Nanobody substitutions against a BrnT family toxin

Target, a BrnT family toxin from Alphaproteobacteria (possibly a single domain): MEIEFDPEKDARNRAERGLPFLLIVHVLAGMVGEYEDTRRDYGETRMTVFGLVNGRLLTATYTRRGDVIRVISLRKANEREQRKWLKRE

Starting nanobody (VHH): EVQLVESGGGLVQPGGSLTLSCAASGFTSSIIVIAWYRQAPGKKRELVAGISSGGSTSYMDSVKGRFTISRDNAKNSVYLQMNSLRAEDTAVYYCATPNGGYPLKPGDLEKNLLWGQGTLVTVSS

The site centers on a helical stretch of the target that presents L22, V25, H26, L28 and A29, bordered by target M1, E2, P20, M31 and N54. From here on, residues belong to the binder unless marked as the target's. Numbering is sequential along each chain and follows no antibody scheme.

At the start, CDR1 rests against target M1, E2, L22 and V25, and CDR2 against target P20 and L22. CDR3 covers target M1, V25, L28, A29 and M31, while framework residues Y37 and L47 meet target H26. All structures and binding outcomes here are computed predictions, not measurements. Each design is built on and compared with the best so far, called the reference.

1. Predicted binding verdict for T57E: steady. Neither threonine nor glutamate holds a consistent target contact at this CDR2 position, so the added charge probably finds no partner. The starting design remains the reference.

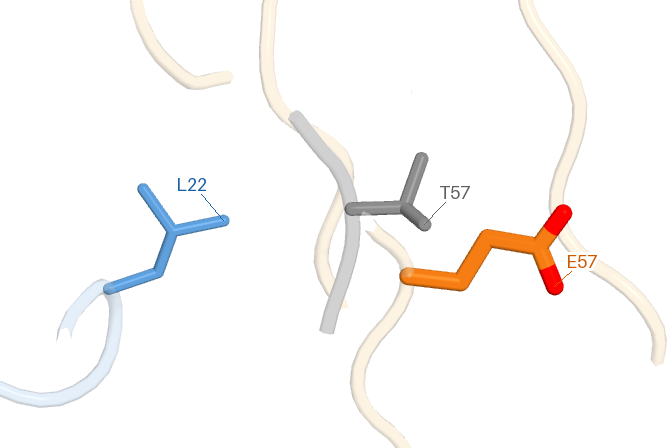
T57E is shown with target L22, with the old side chain in gray, the new one in orange and the target in blue. In every panel, a dashed line is a polar contact in that particular model; the text goes by what most predictions agree on, which may be fewer bonds.

2. With L113I, the binder is predicted to underperform the reference. L113 in CDR3 lies against target A29, whereas the isoleucine design has no reliable bound arrangement. Branching closer to the backbone may spoil the fit against this small residue. Leucine stays.

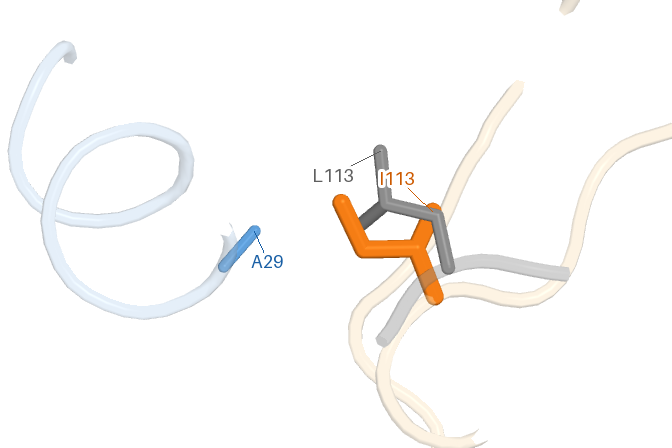
L113I is shown with target A29.

3. Modelling of I51L+N112Y places it below the reference. I51 in CDR2 only grazes target L22, while N112 in CDR3 sits against target A29 and hydrogen bonds to its backbone. The new design cannot be placed with confidence. Losing the asparagine's hydrogen bond is a plausible cause, but the two substitutions are not separated. Neither is kept.

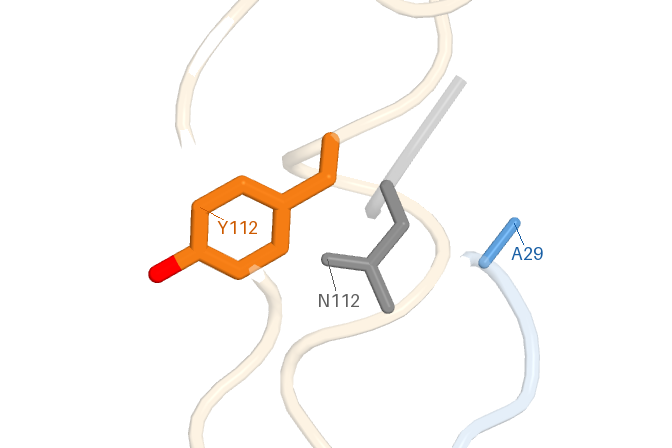
N112Y is shown with target A29, with the variant laid onto the earlier design's pose.

4. For S56H, the expected effect on binding is about nil. S56 in CDR2 brushes target F5 and L22, and histidine adds an equally faint contact with target D10. These contacts seem too light to matter, and serine stays.

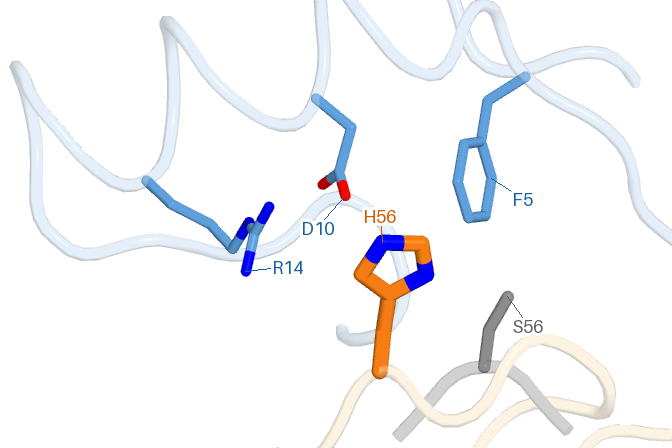
S56H is shown with target F5, D10 and R14.

5. The V33I+G107S design is predicted to bind worse. V33 in CDR1 makes hydrophobic contact with target L22 and V25, and G107 in CDR3 shares a backbone-to-backbone hydrogen bond with target M31. No dependable pose emerges after the change. Either larger residue could crowd a close fit, so the cause is unresolved, and both are dropped.

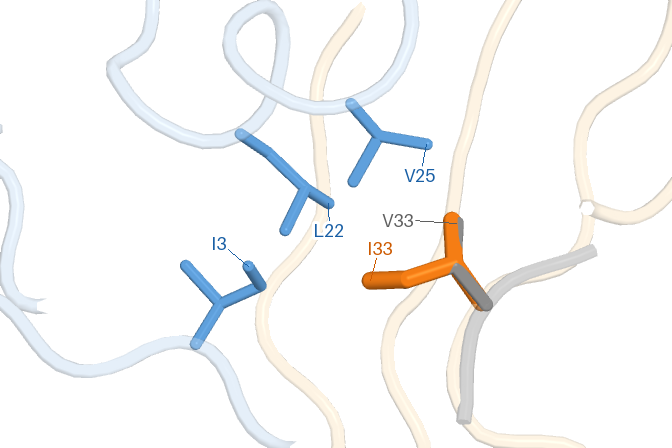
V33I is shown with target I3, L22 and V25.

6. Predicted binding verdict for I32P: greatly improved. I32 in CDR1 lies against target M1 and E2, whereas proline only skims target M1, so the contacts do not explain the gain. Proline restricts the backbone and may hold the loop in a shape suited to the site. This design becomes the reference.

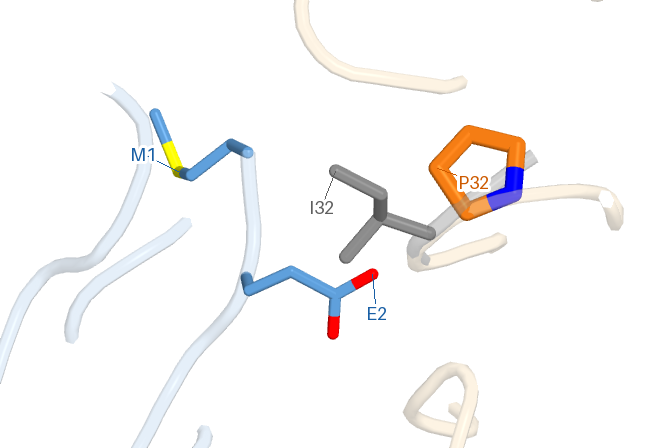
I32P is shown with target M1 and E2.

7. With S53K, the binder is expected to perform much like the reference. S53 in CDR2 hydrogen bonds to target E2, and lysine instead lies against that glutamate and forms a salt bridge. The cost of desolvating and ordering a long, charged side chain may cancel the attraction. Serine stays.

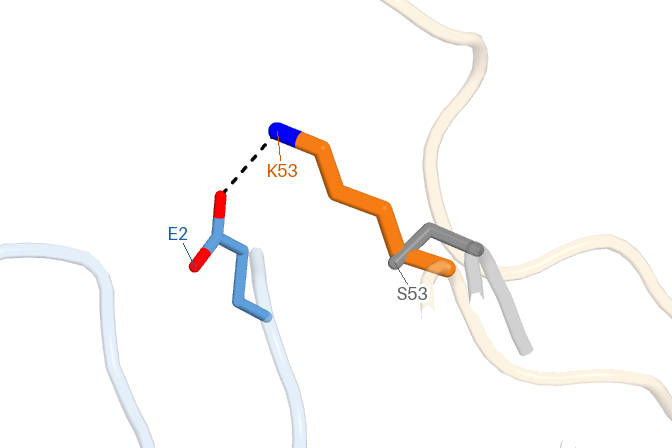
S53K is shown with target E2.

8. Modelling of N112W places it far below the reference. Asparagine's hydrogen bond to the backbone of target A29 gives way to a design with no reliable pose. Together with design 3, this suggests that the position needs a compact polar group and has little room for an aromatic ring. N112 is retained.

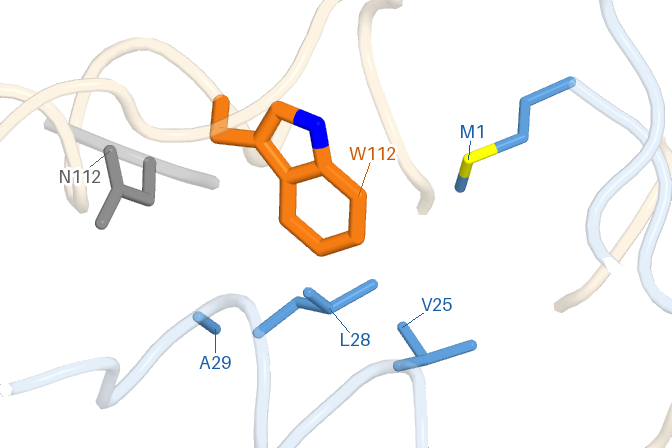
N112W is shown with target M1, V25, L28 and A29.

9. For S58W, the computed effect on binding is unfavorable. S58 in CDR2 touches target P20 and L22. Tryptophan keeps both contacts and also reaches target H26, forming a hydrogen bond to it. The contacts alone do not explain the loss, though the broad indole may fit only with strain. The reference is unchanged.

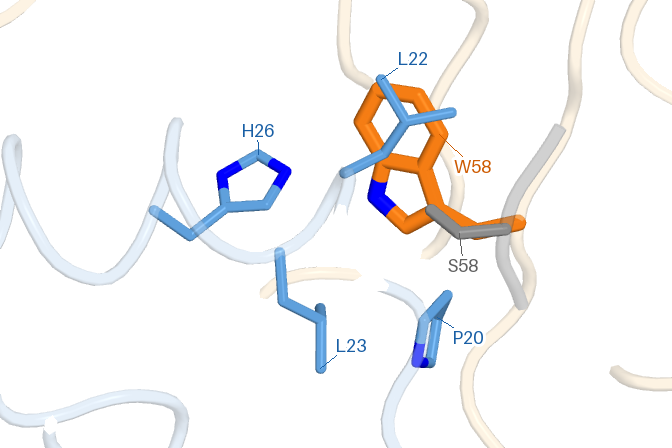
S58W is shown with target P20, L22, L23 and H26.

10. The P98H design is predicted to bind worse. P98 in CDR3 rests on target M1 and V25, and histidine keeps only the methionine contact. The compact, nonpolar proline ring probably suits this hydrophobic patch better than a polar imidazole, and it stays.

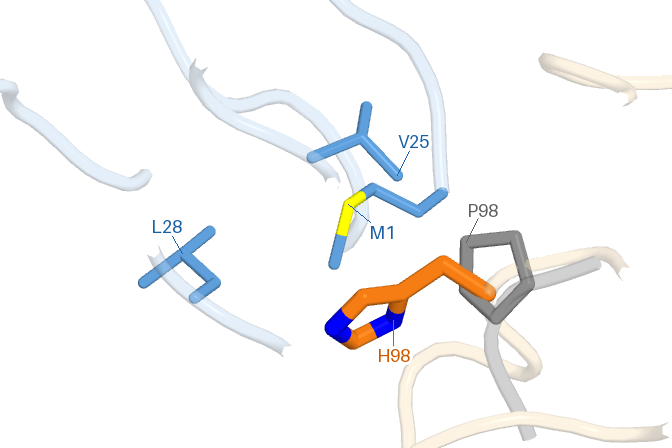
P98H is shown with target M1, V25 and L28.

11. Predicted binding verdict for Y102D+L113Y: much worse. In the reference, these CDR3 residues lie against target R64 and A29, respectively, and the new design has no trustworthy placement. A poor fit at position 113 would agree with design 2, but losing the ring at 102 may also contribute. Neither substitution is carried forward.

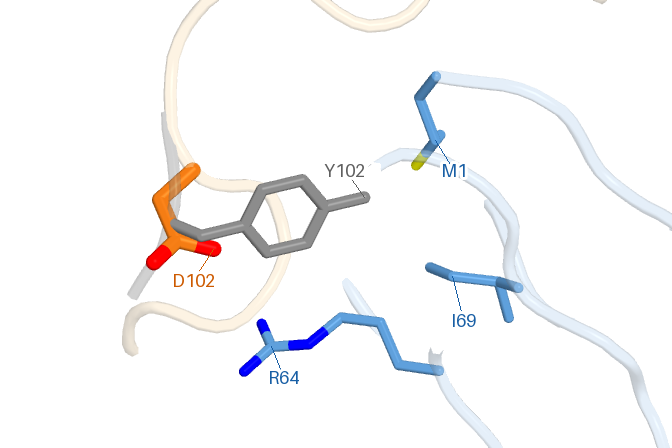
Y102D is shown with target M1, R64 and I69.

12. With G100S+L109Q, the binder is predicted to outperform the reference. Both positions are in CDR3. Position 100 has no consistent target contact before or after, and glutamine rests on target A29 as leucine does. Y102 also loses its contact with target R64. These contacts offer no clear explanation, and neither substitution can be credited alone. Both join I32P in the new reference.

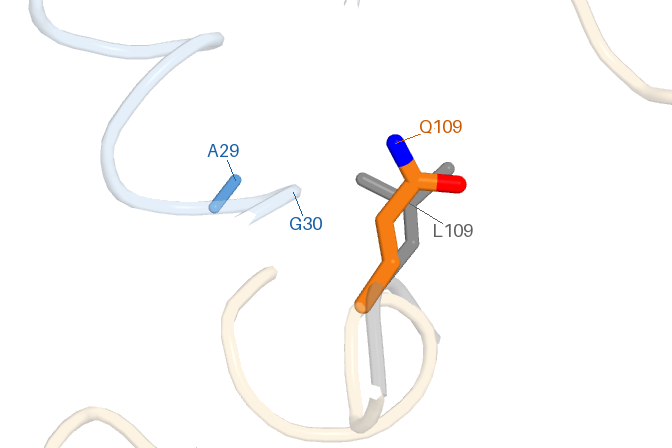
L109Q is shown with target A29 and G30.

13. Modelling of G107I places it far below the reference. The backbone hydrogen bond with target M31 disappears, leaving only a glancing contact. Y102 gains contacts with target M1 and L28, but these do not compensate. Having no side chain probably lets glycine bring the two backbones together, which also fits design 5. G107 stays.

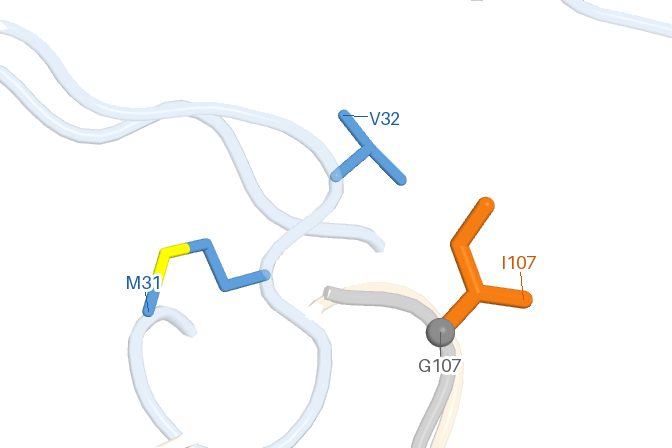
G107I is shown with target M31 and V32.

14. For S53D, the expected effect on binding is negligible. The serine's hydrogen bond to target E2 is replaced by a negative charge close to that glutamate, normally a repulsive arrangement. Since lysine also makes little difference, this contact appears to contribute little. Serine is kept.

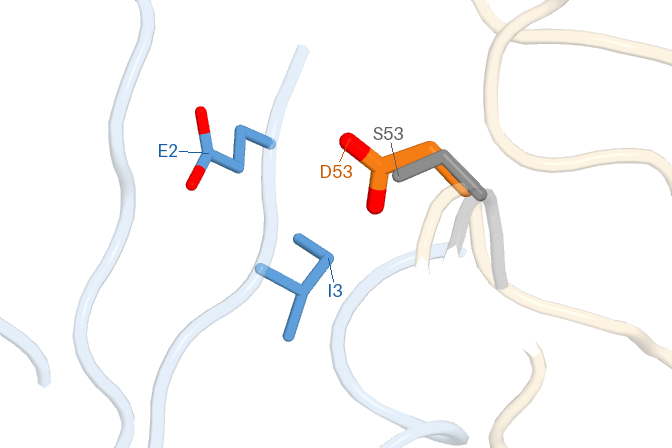
S53D is shown with target E2 and I3.

15. The P106W design is predicted to bind worse. P106 in CDR3 lies against target M31 and V32. Tryptophan keeps these contacts and extends to target G33, while L104 gains a contact with target M31. The wider footprint does not explain the decline, but proline may help shape the turn that presents G107. The substitution is dropped.

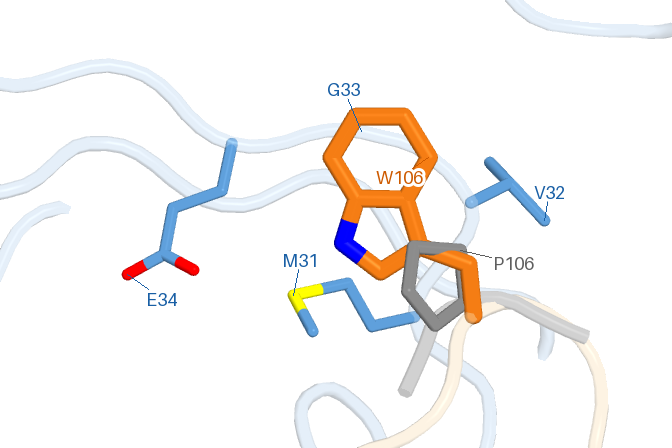
P106W is shown with target M31, V32, G33 and E34.

16. Predicted binding verdict for S58Y: improved. Tyrosine keeps the serine's contacts with target P20 and L22, adds target L23 and H26, and hydrogen bonds to that histidine. Elsewhere, P32 settles against target M1 and S53 loses its hydrogen bond to target E2. Tryptophan also bonds to target H26 in design 9, on an earlier reference, so the difference may lie in tyrosine's slimmer ring and its contact with target L23. This design becomes the reference.

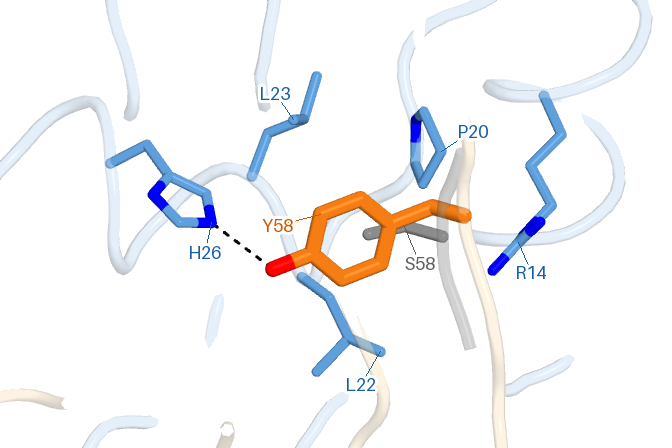
S58Y is shown with target R14, P20, L22, L23 and H26.

The best design overall is I32P+S58Y+G100S+L109Q. It is predicted to bind far better than the start, and its interface is modelled with confidence.

Final sequence: EVQLVESGGGLVQPGGSLTLSCAASGFTSSIPVIAWYRQAPGKKRELVAGISSGGSTYYMDSVKGRFTISRDNAKNSVYLQMNSLRAEDTAVYYCATPNSGYPLKPGDQEKNLLWGQGTLVTVSS

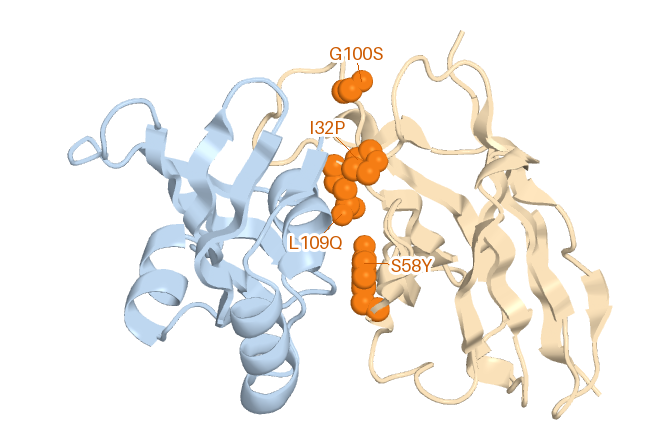
The whole final complex is shown with the target in pale blue, the binder in pale orange and the side chains that differ from the start as orange spheres.

Against this target, the predictions favor a CDR3 that closely follows the backbone around target A29 and M31. That means glycine at 107 and asparagine at 112 for the hydrogen bonds, with proline at 106 and leucine at 113 for nonpolar contact. Proline is also favored at 98, against target M1 and V25, and at 32, where it gives a large predicted gain, perhaps through loop shape. At 58, tyrosine is preferred over both serine and tryptophan for the surface formed by target P20, L22, L23 and H26. S100 and Q109 are supported only as a pair.

The final model also retains V33 against target V25, Y37 and L47 against target H26, S52 against target L22 and L104 against target L28, though no design isolates their contributions. Positions 53, 56 and 57 tolerate the substitutions tried without benefit. The predictions argue against bulky replacements at 106, 107 and 112, histidine at 98 and isoleucine at 113, and against assuming that more contacts mean better binding.